Nanobody design against a Solirubrobacter receiver domain

The target is a response regulator receiver domain-containing protein from Solirubrobacter.

Target sequence: MPELPSALVVDDDPVSLMLLSAWATGAGLKPATATDGLQAHRILLSGLKPAVIVTDIEMPKLDGHALIKRVRENVALSTIPVIVVSSQPPEDEHEADHWFGKGDSARVTSVLRAVAAAAG

Starting binder, a nanobody of 117 residues: QVQLQESGGGLVQAGGSLRLSCKASGIILSGNFVTWYRQAPGKERELVALINIDGKTATVDSVKGRFTISRDNVQNTVYLEMNNLKPEDTAVYYCNAFNIKSADEYWGQGTQVTVSS

Predicted complex (target, then binder):
Amino acid sequence: MPELPSALVVDDDPVSLMLLSAWATGAGLKPATATDGLQAHRILLSGLKPAVIVTDIEMPKLDGHALIKRVRENVALSTIPVIVVSSQPPEDEHEADHWFGKGDSARVTSVLRAVAAAAG
Amino acid sequence: QVQLQESGGGLVQAGGSLRLSCKASGIILSGNFVTWYRQAPGKERELVALINIDGKTATVDSVKGRFTISRDNVQNTVYLEMNNLKPEDTAVYYCNAFNIKSADEYWGQGTQVTVSS
Repeated sequence: MPELPSALVVDDDPVSLMLLSAWATGAGLKPATATDGLQAHRILLSGLKPAVIVTDIEMPKLDGHALIKRVRENVALSTIPVIVVSSQPPEDEHEADHWFGKGDSARVTSVLRAVAAAAG
Repeated sequence: QVQLQESGGGLVQAGGSLRLSCKASGIILSGNFVTWYRQAPGKERELVALINIDGKTATVDSVKGRFTISRDNVQNTVYLEMNNLKPEDTAVYYCNAFNIKSADEYWGQGTQVTVSS
């Protein structure tokens, strides 16, 4: 049987990682987790091709903006949907496909379900 | 019909304690990922604590060591024990249940906590 499509979930806060992983699982995605942008970038370079990246902005080592920039600059990764889930309000110029607050579960899970359906 | 009802809020002096309850009807909370959020006036709703279906818990750093989340499966209730309360803990506290298998989500109406200095 085919494996579930993956969601790469990136947040340095373990509470947020558990929450975002639960949302991804409920949407029919297999979560892979990273605690900062550098670890997330390393996972992507190792060959994981997730259906979606869900990332915080404020993280150690490599922040969410820098992670998104590296994703968009890499032709093999550049079309992967990116959702920011952050306590920070949306910036006027960002390269994410969606930007939501950490209390905006309905919008986040709606996008995740759509991504899971499109990948299957 | 599914309902989540928060209770136990109120006015308390700094250093005091409160215990919030989130009682469910129409769903079984032990089968749900249950989260407490809070929202202070003029601020975004923020995560406070959660309990997974396997009973594992987590609390955000700002309340670590002061707040404890727990579940009573017989009463179908999740609690938030809040100790050493500070004025910055003043907010409306919301209970959220998320079913990992169905992706169904339910919110309570909130209970006000006011901590005076």

The site spans a largely nonpolar helical stretch of the target from V15 to G26, a loop at G101 to G103, and a second helix bearing S105, A106, T109 and R113. Numbering is sequential along each chain and follows no antibody scheme. All structures and outcomes here are computed, and none is measured.

At the start, binder L47, L50, A58 and V60 gather around target V15, and binder F33 covers target M18, L19 and A22. Binder F98 and I100 lie farther along that helix. Binder Y37 meets target G103, and binder E105 hydrogen bonds to target S105. Each round is compared with the working design, the best one so far.

Round 1. The A103T and E105R variant of the binder is predicted to lose much of its affinity. In CDR3, A103 grazes target G26 and R113, and E105 bonds to target S105, but the variant has no reliable pose. Arginine may break that bond and bring positive charge near target R107 and R113, though the two substitutions are not separated.

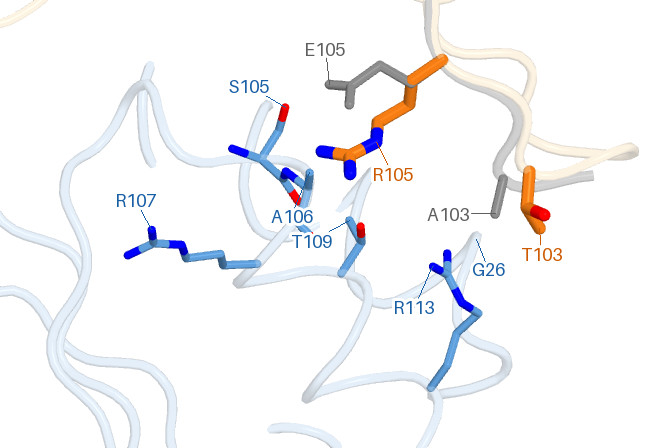
Binder A103T and E105R overlaid on the earlier pose near target G26, S105 and R113, with old side chains gray, new ones orange and target residues blue. Each close-up shows one of several predicted models, with close polar atoms joined by dashes; some don't hold up in repeat predictions, and the text doesn't count them.

Round 2. Calculations indicate that L50E strongly disfavors complex formation. The CDR2 leucine rests against target V15, M18 and L19, and with glutamate the binder cannot be placed with confidence. Burying a charge on this oily patch is probably costly.

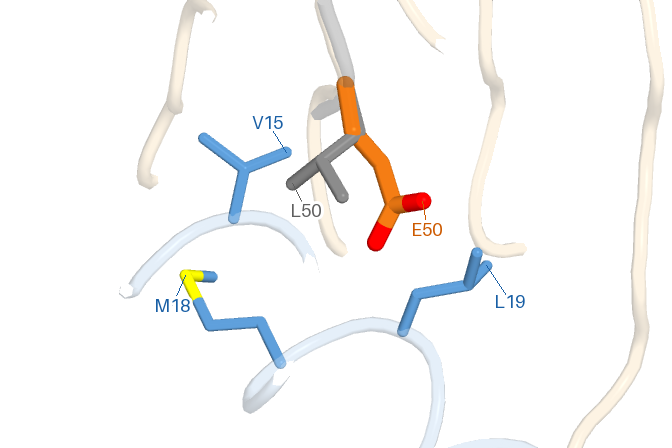
Binder L50E overlaid on the earlier pose, with target V15, M18 and L19.

Round 3. Predicted binding after T35W: sharply reduced. T35, in CDR1, only brushes target L19, and the variant finds no convincing pose. A light contact need not mean spare room, and tryptophan is likely too large.

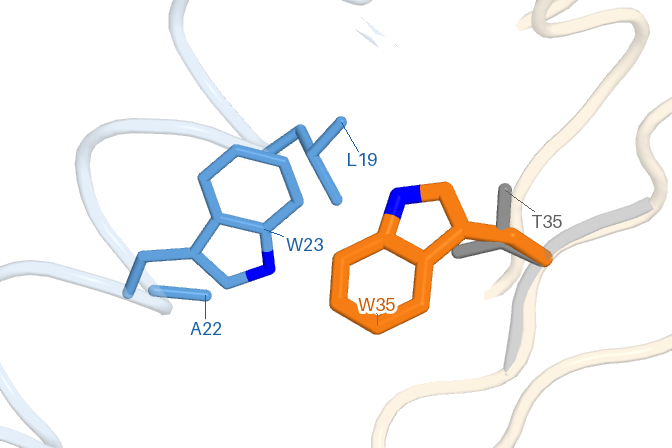
Binder T35W overlaid on the earlier pose, with target L19, A22 and W23.

Round 4. The L50Q variant loses a great deal of predicted affinity. Leucine's contacts with target V15, M18 and L19 give way to an uncertain pose. Glutamine is neutral, so charge alone seems not to explain round 2, and the patch appears to prefer a nonpolar partner.

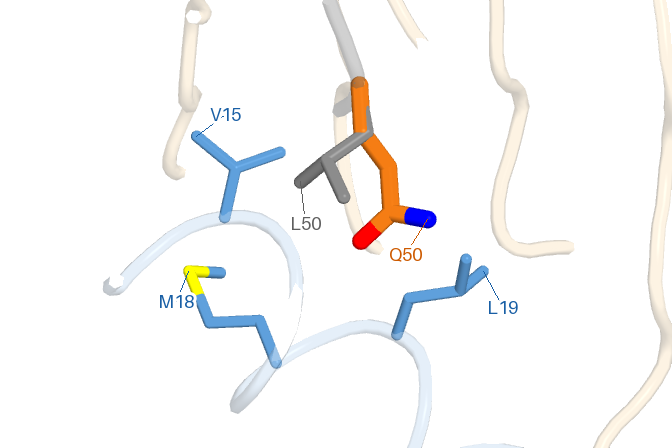
Binder L50Q overlaid on the earlier pose, with target V15, M18 and L19.

Round 5. Calculations indicate that T59Q is about neutral toward complex formation. Either side chain at this CDR2 position only skims target V15, so little seems to depend on it. The working design keeps threonine.

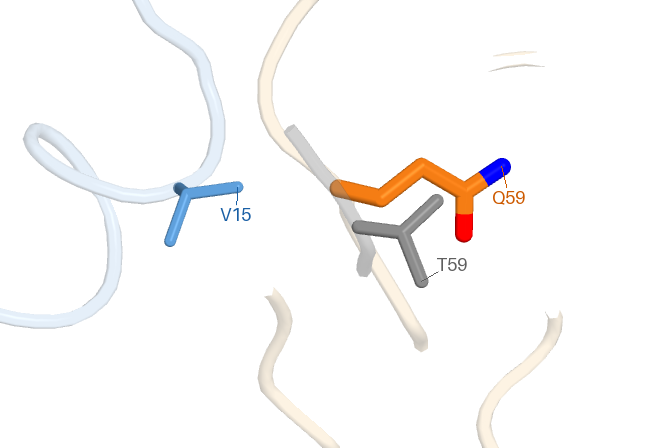
Binder T59Q beside target V15.

Round 6. Predicted binding after F98Q: reduced. The CDR3 phenylalanine lies against target W23, G26 and T109, while the glutamine variant has no dependable pose. A polar amide is presumably a poor cover for the tryptophan.

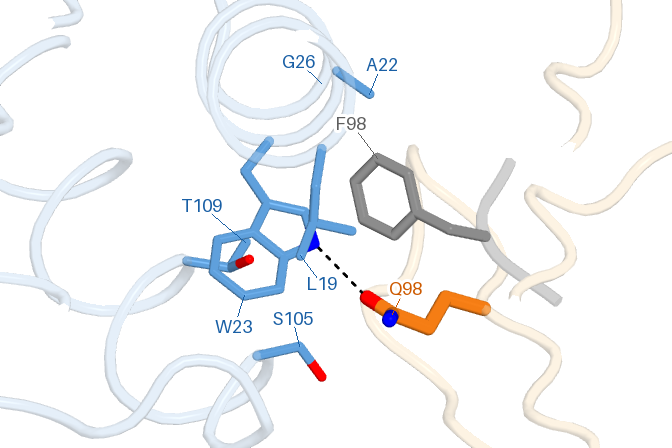
Binder F98Q with target A22, W23, G26 and T109.

Round 7. The I100F variant is predicted to bind far more weakly. I100, in CDR3, sits on target A22 and T25, and with phenylalanine the placement becomes uncertain. A rigid ring may not fit so close to the helix.

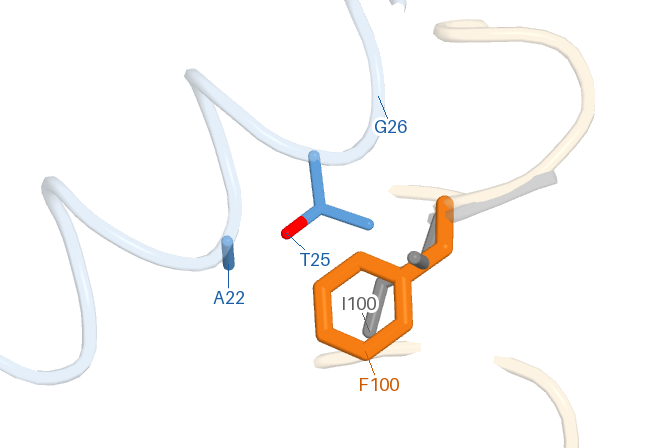
Binder I100F with target A22, T25 and G26.

Round 8. Calculations indicate that L50M disfavors complex formation, though less severely than the polar replacements. No trustworthy pose remains over target V15, M18 and L19. Methionine is nonpolar but unbranched and flexible, which suggests that leucine's shape matters too.

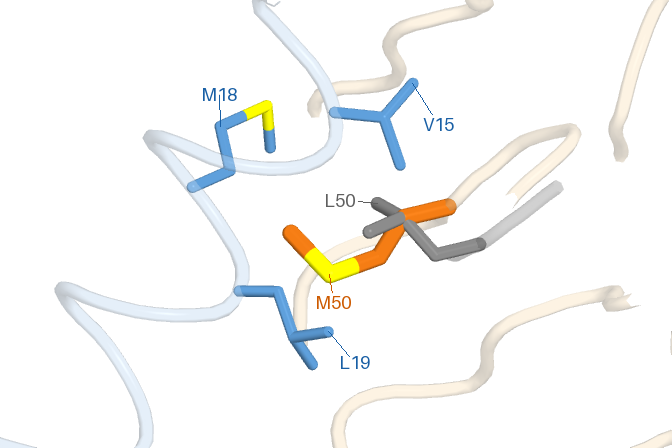
Binder L50M with target V15, M18 and L19.

Round 9. Predicted binding after N96R: greatly reduced. N96, at the base of CDR3, makes no lasting target contact, and the variant has no reliable pose, so contacts do not explain the loss. Arginine might crowd the interface or disturb the loop.

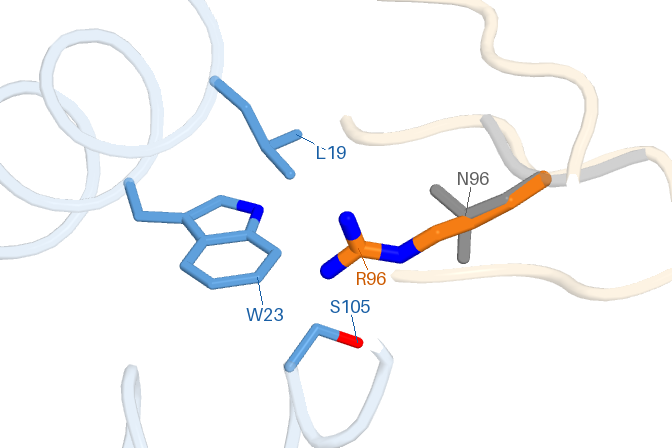
Binder N96R overlaid on the earlier pose, with target L19, W23 and S105.

Round 10. The A103E variant suffers a large loss of predicted affinity. Alanine lightly touches target G26 and R113. Glutamate could in principle pair with that arginine, yet no convincing pose emerges, perhaps because a longer side chain has no room beside the helix.

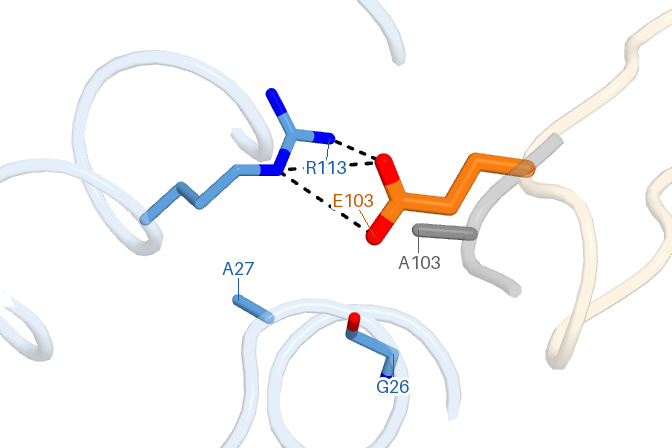
Binder A103E with target G26, A27 and R113.

Round 11. Calculations indicate that A103G favors complex formation. Glycine keeps the same faint contact with target G26 and R113, while binder I100 loses its packing against target T25, so the contacts show no obvious gain. Removing the methyl group may relieve crowding or let CDR3 turn more easily. A103G enters the working design.

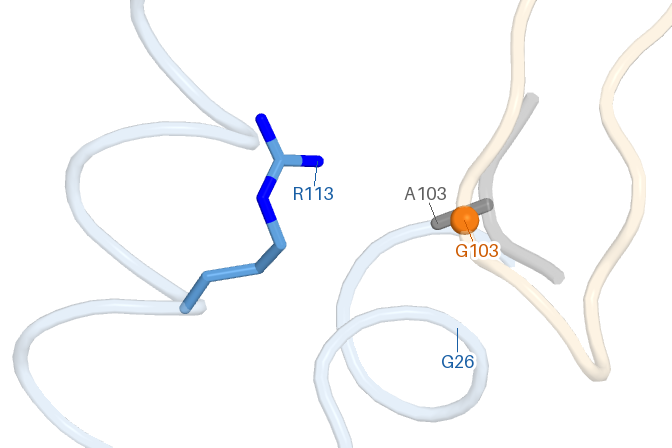
Binder A103G with target G26 and R113.

Round 12. Predicted binding after I100L: improved. Both isomers rest on target A22. Moving the branch one carbon away from the backbone may give a more comfortable fit at the same size. I100L is carried forward.

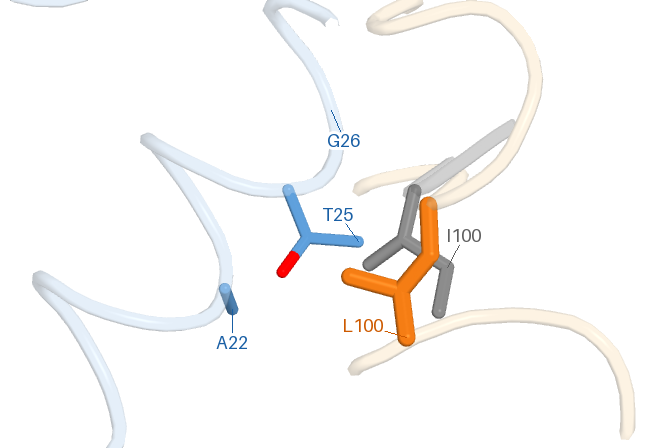
Binder I100L with target A22, T25 and G26.

Round 13. The F98L and N99D variant gains predicted affinity. Binder F98, which by now contacts target A22, W23, G26 and T109, becomes a leucine that keeps only A22 and W23. Its CDR3 neighbor at 99 grazes target G26 before and after. Elsewhere, binder K56 picks up target M18, binder F33 lets go of it, and binder V60 leaves target V15. Leucine may seat better or aspartate may help the loop, but neither can be credited alone. Both join the working design.

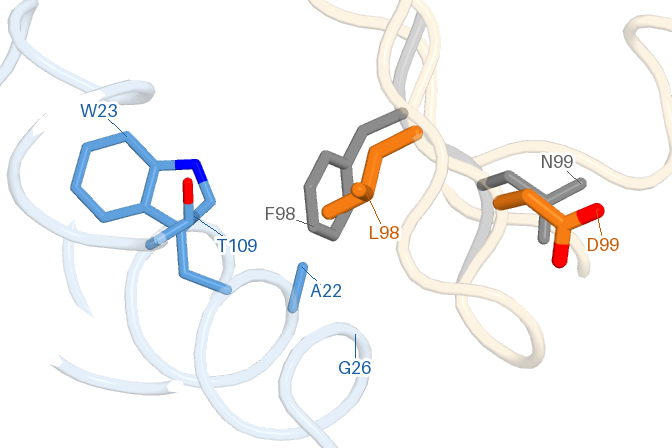
Binder F98L and N99D with target A22, W23, G26 and T109.

Round 14. Calculations indicate that L50Y disfavors complex formation. Tyrosine holds target V15 and M18 but loses L19. Binder F33 regains target M18 as binder K56 loses it, and binder V60 returns to target V15. The ring seems to shift the packing without replacing what leucine supplies, and L50 stays.

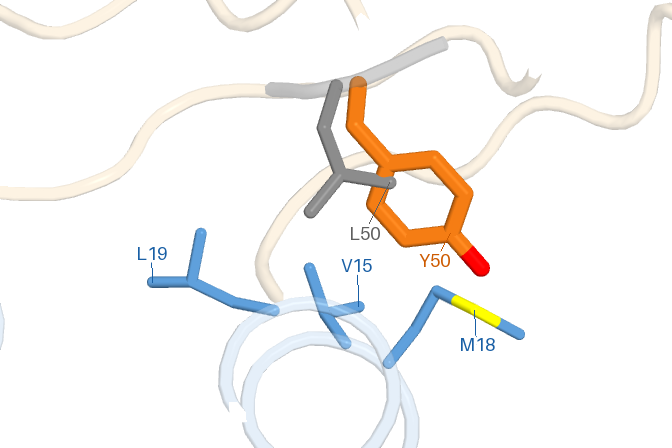
Binder L50Y with target V15, M18 and L19.

Round 15. Predicted binding after T59I: essentially unchanged. Isoleucine, like threonine, hardly reaches target V15. With polar and nonpolar replacements both neutral, the position looks peripheral, and the substitution is not kept.

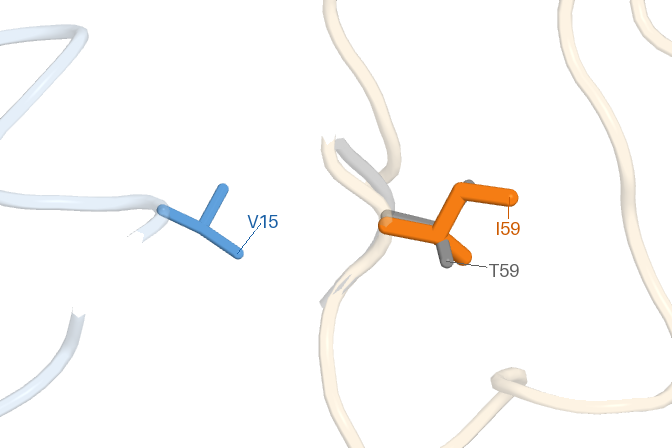
Binder T59I beside target V15.

Round 16. The L98Y variant roughly keeps its predicted affinity. Tyrosine retains target A22 and W23, adds G26 and T109, and hydrogen bonds to the W23 backbone. The cost of stripping water from the hydroxyl or fitting the ring may cancel these additions. The working design retains L98.

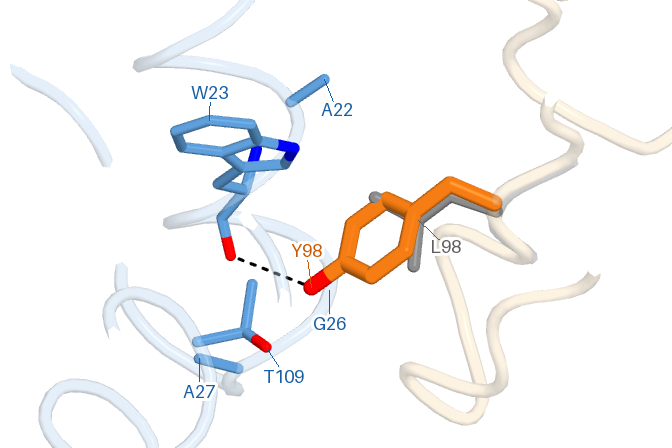
Binder L98Y with target A22, W23, G26 and T109.

Round 17. Calculations indicate that K56E together with E105D is about neutral toward complex formation. Binder position 56, in CDR2, leans on target M18 with either charge. The shorter D105 keeps the hydrogen bond to target S105 and also nestles against S105 and A106. Binder Y37 gains packing and a backbone hydrogen bond with target K102, and binder V60 meets target V15 again. The added contacts bring no net benefit, though the substitutions could offset each other. Neither is kept.

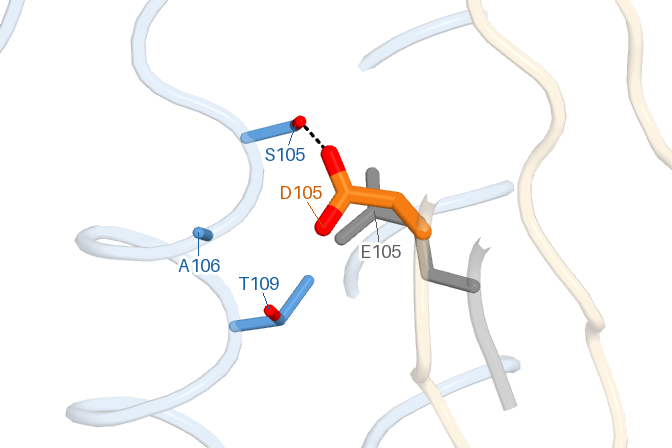
Binder E105D with target S105, A106 and T109.

Round 18. Predicted binding after L100Y: sharply reduced. In this comparison both side chains contact target A22 and T25, so the partners alone do not explain the drop. Together with round 7, it suggests that an aromatic ring is too bulky here. L100 stays.

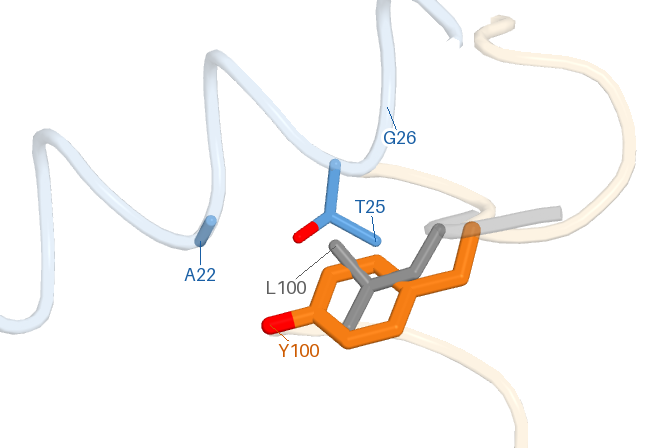
Binder L100Y with target A22, T25 and G26.

Round 19. The A58G variant gains predicted affinity. The CDR2 alanine presses against target V15, whereas glycine only brushes it, and binder F33 takes over from binder K56 on target M18. Losing the methyl group may let the neighboring side chains settle onto the helix. A58G is kept.

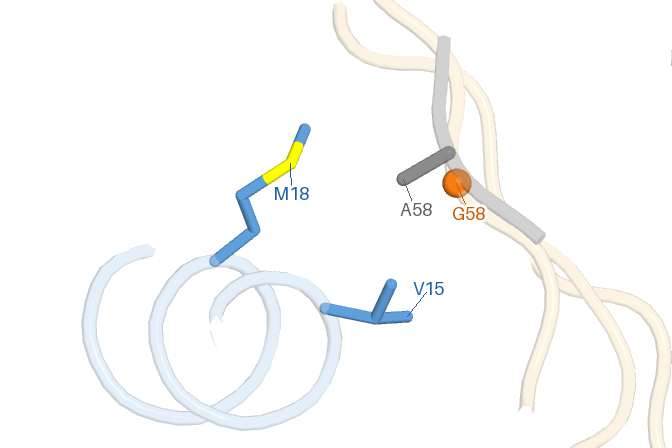
Binder A58G with target V15 and M18.

The best design overall carries A58G, F98L, N99D, I100L and A103G, and it is predicted to bind far better than the start. Its interface is modelled with confidence and includes a backbone hydrogen bond from binder G103 to target R113.

Final sequence: QVQLQESGGGLVQAGGSLRLSCKASGIILSGNFVTWYRQAPGKERELVALINIDGKTGTVDSVKGRFTISRDNVQNTVYLEMNNLKPEDTAVYYCNALDLKSGDEYWGQGTQVTVSS

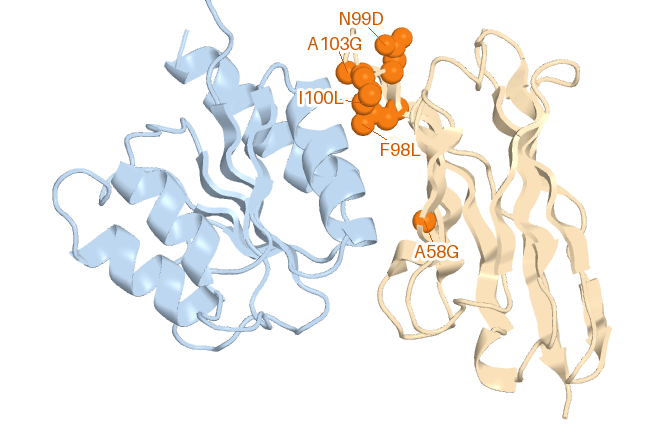
The final complex, with the target pale blue, the binder pale orange and side chains that differ from the start as orange spheres.

The predictions favor a close, nonpolar fit along the target helix from V15 to W23. Binder F33 and L50 cover the patch around target M18 and L19, helped by binder L47, while binder L98 and L100 share target A22 and L98 also reaches W23. At binder position 50, leucine outperforms the charged, polar, flexible and aromatic alternatives tried. Position 100 favors leucine and disfavors rings, whereas position 98 accepts leucine or an aromatic residue but fares worse with glutamine.

Around that core, the predictions favor glycine at binder positions 58 and 103 and are indifferent to the changes tried at 59. The favored designs keep binder Y37 against the target loop and an acidic residue at binder 105 bonded to target S105. The models argue against polar groups on the nonpolar patch and against added bulk at binder positions 35, 96, 100 and 103, and they do not reward extra contacts for their own sake.